# Tuning an antibody against an acidic helical surface

The surface this antibody Fv covers is mostly helical and rich in glutamate, with a short glycine-asparagine loop and an arginine among the acids. It belongs to the cellobiose-specific component IIA of a phosphotransferase system from Halobacteroidaceae.

Target: MSQQVNLNKVAFNITLHGGNAKDLAHDALKAAKEGNNERAENLLEEAREEFNKGHEVQSQAMKQDDKEDKVYTNMLLAHAMDHLMAAKSEMVLIEELIELHQKVEG

Starting design: VH: EVQLQQSGAELVKPGASVKLSCTSSGFTSTYAVIQWVKQRPEEGLEWIGRIRTVNGNTKYDPKFQGKATITVDTSSNTAYLQLNSLTSEDTALYYCTRIEYLRYKEVNYWGQGTLVTVSA VL: DIQMTQSPASLSASVGETVTITCRASGNIKNLLSWFQQKQGKSPQLLVYSASKLADGVPSRFSGSGSGTQYSLKINSLQPEDFGTYYCQHSRVFPKTFGGGTKLEIK

Structure prediction before any mutation:
């Protein structure tokens, strides 16, 4: 019961930071399309920090499992980790799209 | 509320250098742009350049390239403007201004200005 | 570089009147234009960003409009506290140049 609640809280935090990172990256792309490169760069830097927070939560949870020589997960945590990796993949592509827009628009 | 406090007035001789400071206080974003703006007596506003607080990257108006150097110390939340080889043309009020790009809005704060007087 | 031409250079109006200040850019600035108010002896303050978005705390009697190279700041129902100098600034490219300013005097 308490272990399941702890895993759900970990999953919530990973999902929160992953979602924030993805949203900020999309906002950065929108700013770049409008020519506002200053705003785009700031939003990208904020997106990277949000992803790093989510990744840190995931890494701490994995380190705790290693110390106990056990693997603790549930469907919600597994889904949250997938969302975080999807957010990272999306951010990488968005950064390339921003760079392309800057080269085309000058 | 964010507040920007600038250093005090400077009276300097031609050919000297001066370094002005701008300290941000309050609940600040780690992702900000600090800009410096010049206003000569009875004249308009002139953009000098800007620095990104997170990585220290700068951009300058070409007219100020070599004249001005903008730096930031993130540990003290302080930006600096160094002006070199001062002449009477550099006598002006110098403002720092801080831009924070929030998700749904842009916020802009101004310091109180620092008067630099270049006199023989 | 993109140059900003601001007009008029000065303007006198009575309390309650509506005034309009314009800025023309030498190139398309894609609505990346801000308006600032500077009262006598004070720092400039942001009124409008992104051409039409009001900064926090700015009264709704202020409005910005425009696109491309032509932009305007409108002040409805002018109040005594509105006198001062108004500046536009673009942020499309570097350098981020200001307009020459408009001094608004209340009759």
């Amino acid at each position: 019961m308490s272990q399941q609640v702890n895993l759900n809280k970990v999953a919530f935090n990973i999902t929160l930071h992953g979602g924030n990172a993805k949203d900020l990256a999309h906002d950065a792309l929108k700013a770049a399309k409008e020519g506002n490169n200053e705003r785009a760069e700031n939003l990208l830097e904020e997106a990277r920090e949000e992803f790093n927070k989510g990744h840190e939560v995931q890494s701490q949870a994995m380190k705790q499992d290693d110390k106990e020589d056990k693997v603790y997960t549930n469907m919600l945590l597994a889904h949250a980790m997938d969302h975080l990796m999807a957010a990272k993949s999306e951010m990488v592509l968005i950064e390339e799209l921003i760079e392309l827009h800057q080269k085309v628009e000058g | 509320e964010v507040q920007l406090q600038q250093s005090g007035a400077e009276l300097v001789k031609p050919g000297a250098s001066v370094k002005l400071s701008c300290t941000s206080s309050g609940f600040t974003s780690t992702y900000a742009v600090i800009q410096w703006v010049k206003q000569r007596p009875e004249e308009g506003l002139e953009w000098i350049g800007r620095i990104r607080t997170v990585n220290g990257n700068t951009k300058y108006d070409p007219k100020f390239q070599g004249k001005a150097t903008i730096t930031v110390d993130t540990s003290s939340n302080t930006a600096y403007l160094q002006l070199n080889s001062l002449t009477s043309e550099d006598t002006a009020l110098y403002y720092c201004t801080r831009i924070e790009y929030l998700r749904y809005k842009e916020v802009n704060y101004w310091g109180q200005g620092t008067l630099v007087t270049v006199s023989a | 570089d993109i140059q900003m031409t601001q007009s008029p250079a000065s303007l006198s109006a009575s309390v309650g009147e509506t005034v309009t200040i314009t800025c023309r850019a030498s190139g398309n600035i894609k609505n990346l234009l801000s308006w600032f108010q500077q009262k006598q002896g004070k720092s400039p303050q942001l009124l409008v960003y992104s051409a039409s978005k009001l900064a926090d705390g700015v009264p709704s009697r202020f409005s910005g409009s425009g696109s491309g190279t032509q932009y305007s700041l409108k002040i409805n129902s002018l109040q005594p506290e509105d006198f001062g100098t108004y500046y536009c600034q673009h942020s499309r490219v570097f350098p981020k140049t200001f307009g020459g300013g408009t001094k608004l005097e209340i009759k």

Every structure and every effect on binding described here comes from computation, with nothing measured. Numbering runs sequentially along each chain, and residues without a heavy-chain or light-chain label are the target's. Each round modifies the reference, the best design so far, and is compared with it.

## Round 1: heavy-chain R52K, Y101Q and R103S

Heavy-chain R52 contacts E38, E41, N42 and E45; heavy-chain Y101 rests against E38, R39 and N42; heavy-chain R103 pairs with D23 and D27. What follows from replacing all three?

Prediction: Predicted binding is far weaker, and the reference stays. The variant cannot be placed reliably on the target, so contacts offer no explanation.

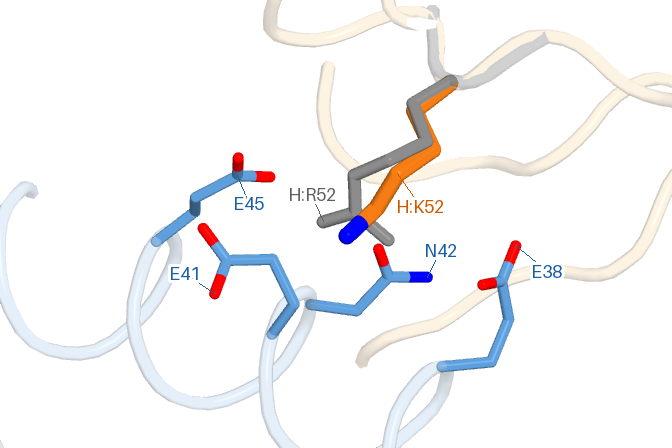
Heavy-chain R52K overlaid on the reference pose near E38, E41, N42 and E45, with the old side chain gray, the new orange and target residues blue. These views use one predicted model apiece and draw its polar contacts as dashes; the description keeps to bonds found in a majority of the models.

## Round 2: heavy-chain R52G and Y101F; light-chain L32G and F94R

Light-chain L32 lies against G35 and N36, and light-chain F94 grazes E38. What if they change alongside heavy-chain R52 and Y101, which both contact E38 and N42?

Prediction: Predicted binding is about the same, so the reference stands. Heavy-chain F101 keeps the ring's packing, while both glycines make little contact. Light-chain R94 forms salt bridges with E38 and E41, possibly compensating for the removed arginine.

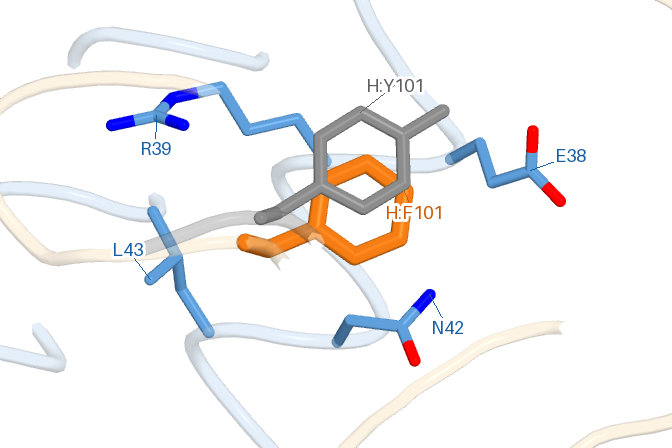
Heavy-chain Y101F beside target E38, R39, N42 and L43.

## Round 3: heavy-chain Y101F; light-chain L32R

Does it matter if the heavy-chain ring against E38, R39 and N42 loses its hydroxyl while the light-chain leucine against G35 and N36 becomes arginine?

Prediction: Little changes in predicted binding, and neither replacement is kept. Both new residues retain the old partners, suggesting the hydroxyl is dispensable here.

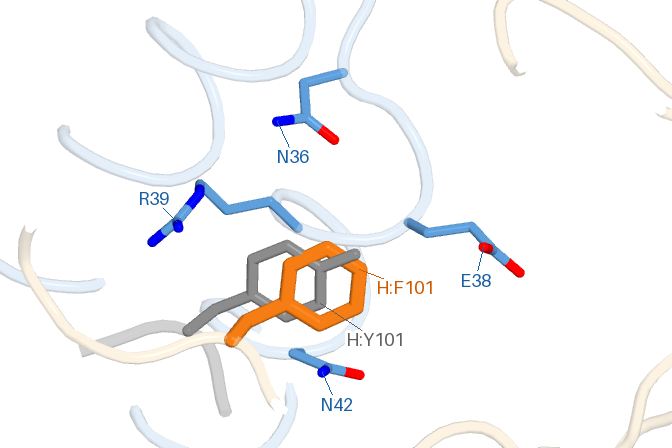
Heavy-chain Y101F with target N36, E38, R39 and N42.

## Round 4: light-chain L32V

Light-chain L32 covers the loop at G35 and N36. How does the shorter valine fare?

Prediction: Valine is predicted to stabilize the complex and enters the reference. It covers the same residues, and light-chain R92 now meets G35. Branching close to the backbone may fit this loop better.

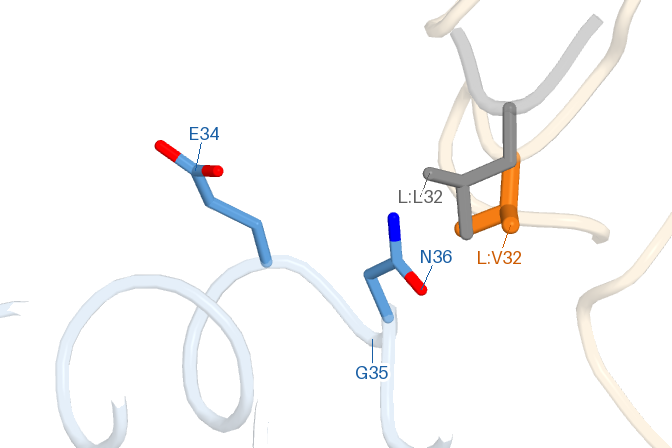
Light-chain L32V beside target E34, G35 and N36.

## Round 5: heavy-chain R103K

Heavy-chain R103 now touches L24, pairs with D27 and hydrogen-bonds to R39 through its backbone. What does lysine do?

Prediction: Predicted binding holds level, and arginine stays. Lysine loses L24 but preserves the salt bridge and backbone bond, so either cation seems adequate.

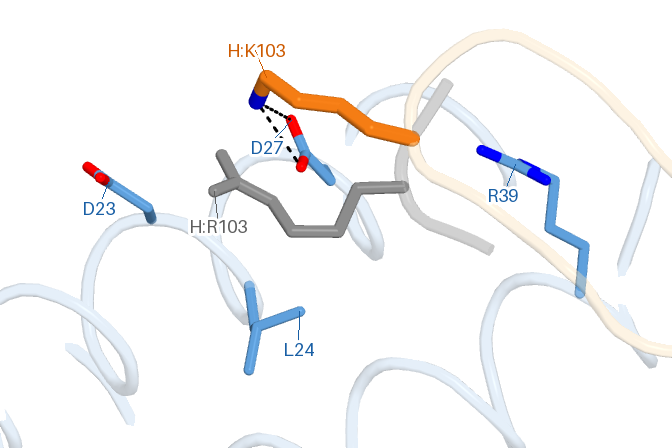
Heavy-chain R103K with target D23, L24, D27 and R39.

## Round 6: light-chain R92F

Light-chain R92 leans on G35. What happens with an aromatic ring there?

Prediction: There is no clear predicted gain or loss, and the reference stays. Phenylalanine also leans on G35, while contacts made and broken elsewhere may offset each other.

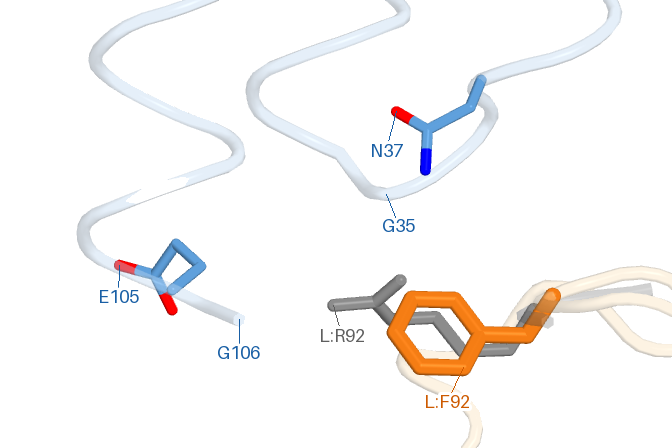
Light-chain R92F near target G35, N37, E105 and G106.

## Round 7: heavy-chain Y31N, R52H and L102G

Heavy-chain Y31 lies along E45, E46 and E49, heavy-chain R52 pairs with E41 and E45, and the backbone of heavy-chain L102 bonds to R39. How do three smaller residues compare?

Prediction: The predicted loss is large, and none is kept. No trustworthy pose emerges, leaving the cause unresolved.

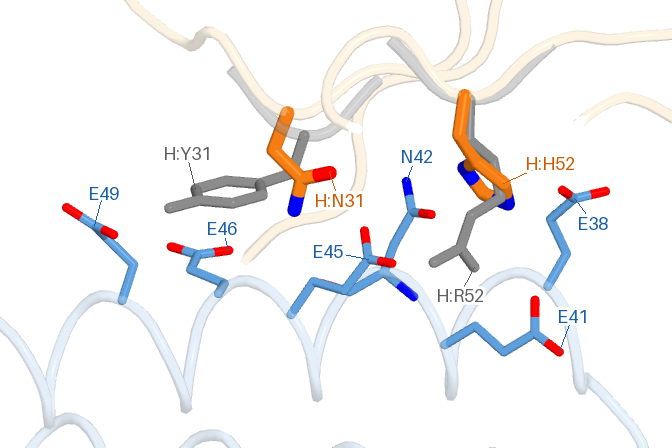
Heavy-chain Y31N and R52H overlaid on the reference pose near target E38, E41, N42, E45, E46 and E49.

## Round 8: heavy-chain T30K and V33I

Heavy-chain T30 has no lasting target contact, and heavy-chain V33 sits against E38. What does lengthening both do?

Prediction: The pair is predicted to boost binding and is carried forward. Heavy-chain K30 forms a salt bridge with E49. Heavy-chain I33 stays against E38, joined by light-chain F94 and K96, although heavy-chain R103 loses D27. The new charge pair, closer packing around E38, or both may account for the gain.

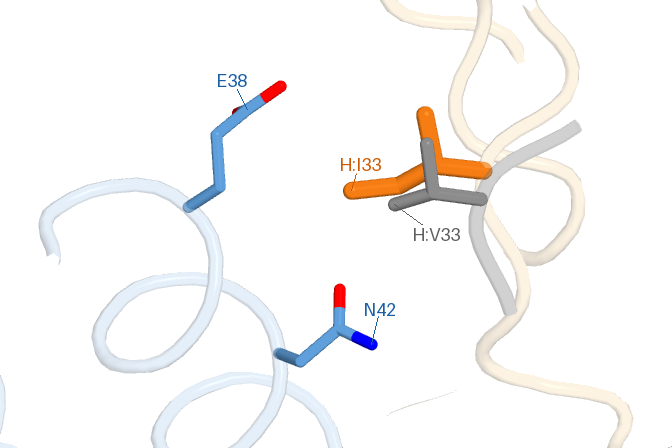
Heavy-chain V33I beside target E38 and N42.

## Round 9: heavy-chain Y31F, N57K and Y104D; light-chain R92K

Heavy-chain Y31 lies on E45 and E46 and hydrogen-bonds to E49; heavy-chain N57 and Y104 lack stable contacts. Light-chain R92 meets G35 and pairs with E105. What is the combined effect of replacing them?

Prediction: Predicted binding is stronger, making this the reference. Heavy-chain F31 spans E45, E46 and E49. Light-chain K92 keeps both partners and adds a backbone hydrogen bond to N37. Heavy-chain K57 and D104 only brush E41 and R39, respectively, but each complements its neighbor's charge, which may help. No single replacement can take the credit.

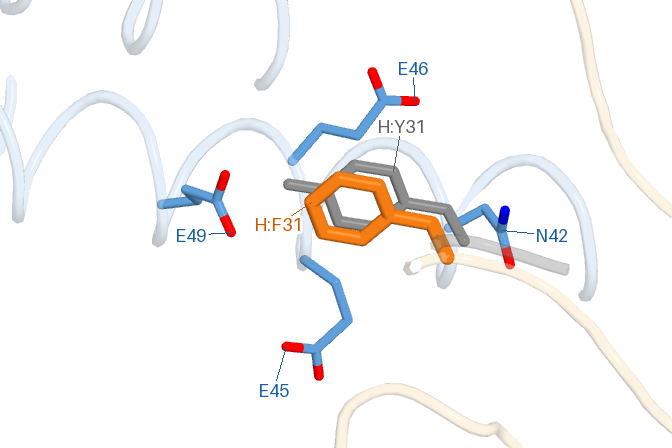
Heavy-chain Y31F with target N42, E45, E46 and E49.

## Round 10: heavy-chain R52V and L102P; light-chain K92R

Heavy-chain R52 engages E38, E41 and N42, heavy-chain L102 now lacks a steady partner, and light-chain K92 contacts G35, N37 and E105. How do valine, proline and arginine compare?

Prediction: They are predicted to diminish binding and are dropped. Valine merely grazes E41, proline grazes R39, and arginine keeps only G35. The lost salt bridges and hydrogen bonds are a plausible cause.

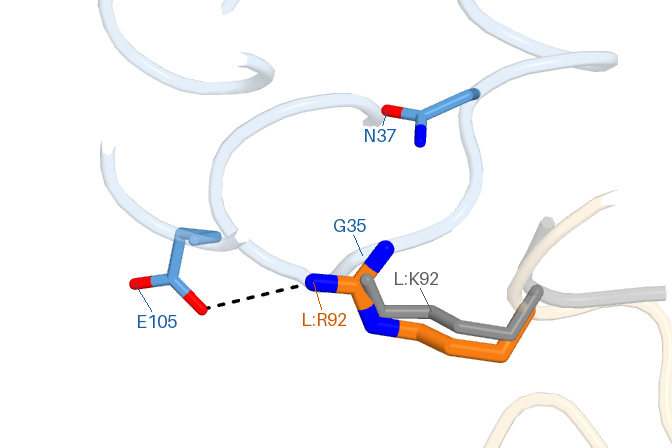
Light-chain K92R near target G35, N37 and E105.

## Round 11: heavy-chain R50H, N55R and D104W; light-chain K30W

Heavy-chain R50 pairs with E38 and E41, heavy-chain N55 hydrogen-bonds to E45, and heavy-chain D104 brushes R39. Light-chain K30 contacts K33, G35 and E105. Where do these four replacements lead?

Prediction: The result is a predicted loss, leaving the reference intact. Heavy-chain R55 pairs with E45, but heavy-chain H50 and W104 hardly reach the target. Light-chain W30 rests on G35 and E105 without a salt bridge. The broken charge pairs may outweigh those gained.

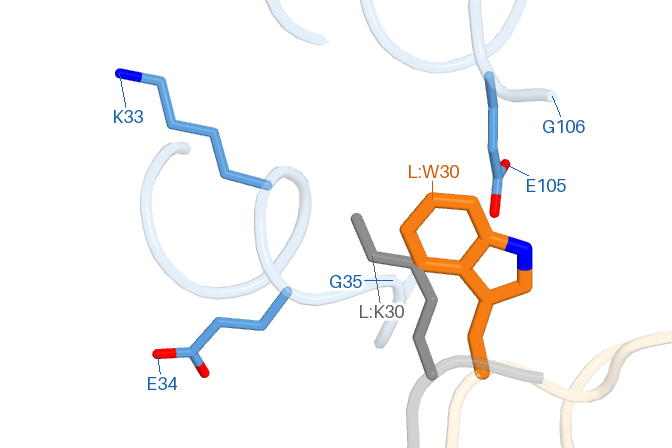
Light-chain K30W with target K33, E34, G35 and E105.

## Round 12: heavy-chain R52D, N55V and Y101M

Heavy-chain R52 engages E38, E41 and N42, heavy-chain N55 bonds to E45, and heavy-chain Y101 covers E38, R39 and N42. What comes of an acid and two nonpolar residues here?

Prediction: They are predicted to destabilize the complex severely and are discarded. Without a dependable pose, repulsion between aspartate and the surrounding glutamates is only a possibility.

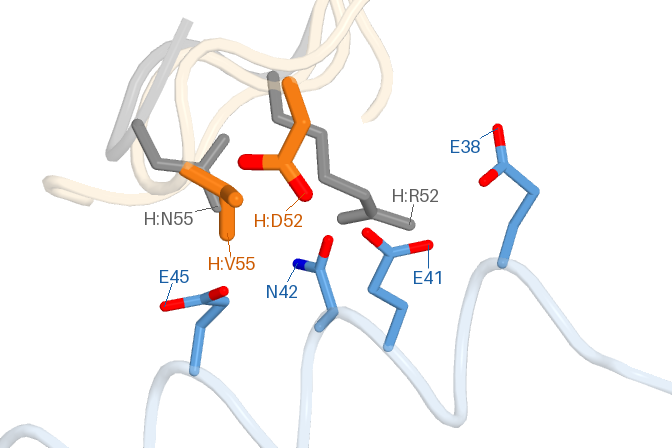
Heavy-chain R52D and N55V overlaid on the reference pose near target E38, E41, N42 and E45.

## Round 13: heavy-chain R50S and D104K

Heavy-chain R50 bridges E38 and E41, while heavy-chain D104 skims R39. What if one charge is removed and the other reversed?

Prediction: Predicted binding is weaker, so the reference stands. Serine makes no lasting contact, and lysine skims the like-charged R39. Lost salt bridges, repulsion or both could be responsible.

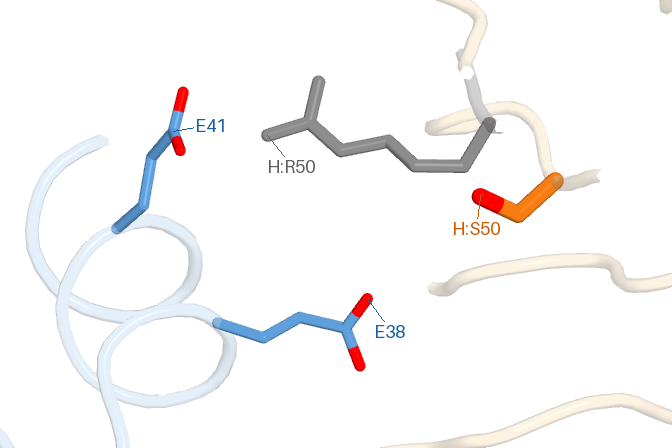
Heavy-chain R50S beside target E38 and E41.

## Round 14: heavy-chain S29N and E106D; light-chain K92L

Heavy-chain S29 and E106 have no steady partners, whereas light-chain K92 contacts G35, N37 and E105. How does replacing them play out?

Prediction: A predicted loss follows, and nothing is kept. Heavy-chain N29 remains unengaged and heavy-chain D106 pairs with R39, but light-chain L92 retains only G35, and heavy-chain R52 loses its bonds to E38. Those missing polar contacts may explain the result.

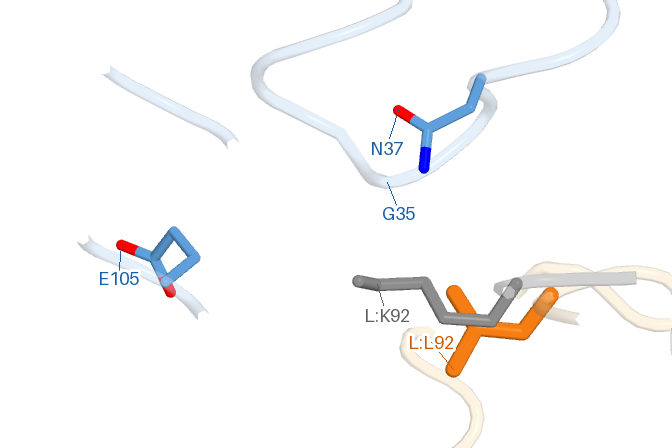
Light-chain K92L near target G35, N37 and E105.

## Round 15: heavy-chain R52H; light-chain K30H and V32I

Heavy-chain R52 engages E38, E41 and N42. Light-chain K30 contacts K33, G35 and E105, and light-chain V32 covers G35 and N36. What do two histidines and an isoleucine bring?

Prediction: They bring a predicted gain and join the reference. Heavy-chain H52 hydrogen-bonds to N42 and lies against N42 and E45, while heavy-chain N55 and Y101 add hydrogen bonds to E41 and E38, respectively. Light-chain I32 still covers the loop, and light-chain H30 only skims E34 and E105. The rearranged network may repay the lost salt bridges. Heavy-chain R52H also appears in round 7, so its companions or background seem to matter.

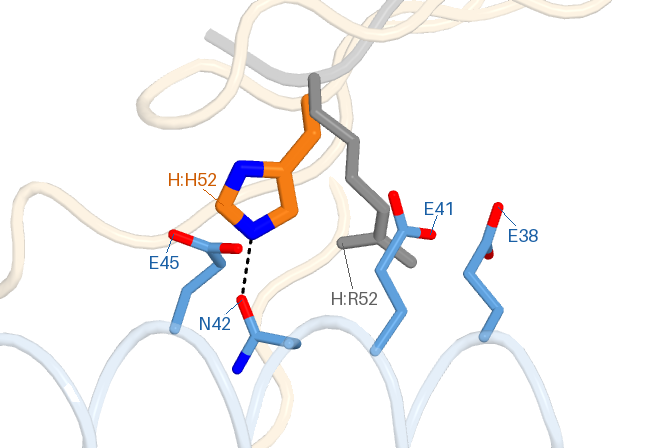
Heavy-chain R52H with target E38, E41, N42 and E45.

## What the predictions favor

The round 15 design is the best overall, with a confidently modelled interface and far stronger predicted binding than the start. It carries heavy-chain T30K, Y31F, V33I, R52H, N57K and Y104D, plus light-chain K30H, L32I and R92K.

Final design: VH: EVQLQQSGAELVKPGASVKLSCTSSGFTSKFAIIQWVKQRPEEGLEWIGRIHTVNGKTKYDPKFQGKATITVDTSSNTAYLQLNSLTSEDTALYYCTRIEYLRDKEVNYWGQGTLVTVSA VL: DIQMTQSPASLSASVGETVTITCRASGNIHNILSWFQQKQGKSPQLLVYSASKLADGVPSRFSGSGSGTQYSLKINSLQPEDFGTYYCQHSKVFPKTFGGGTKLEIK

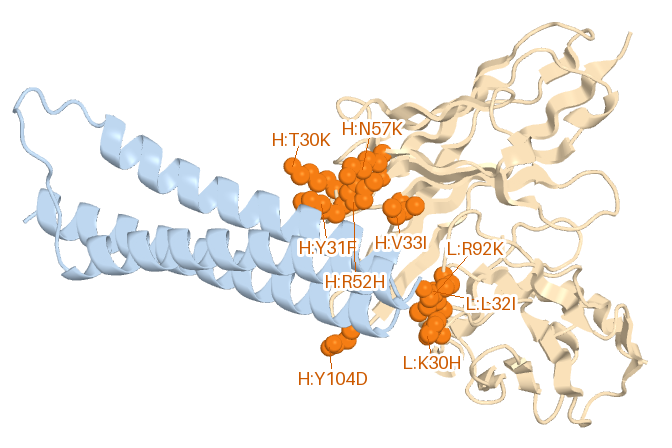
The final complex, with the target pale blue, the binder pale orange and changed side chains as orange spheres.

The predictions favor cations placed against particular acids: heavy-chain R50 at E38 and E41, heavy-chain K30 at E49, arginine or lysine at heavy-chain 103 for D27, light-chain K92 at E105 and light-chain K96 at E38. Polar heavy-chain H52 and N55 hydrogen-bond along the helix, while the backbone at heavy-chain 102 and 103 holds R39.

For packing, they favor aromatic rings at heavy-chain 31 and 101, isoleucine at heavy-chain 33, and valine or isoleucine at light-chain 32. Only light-chain L32V shows a predicted gain in isolation.

They disfavor variants that remove heavy-chain R50, either aromatic ring or light-chain K92, or that put an acid at heavy-chain 52, though each warning rests on several replacements made together.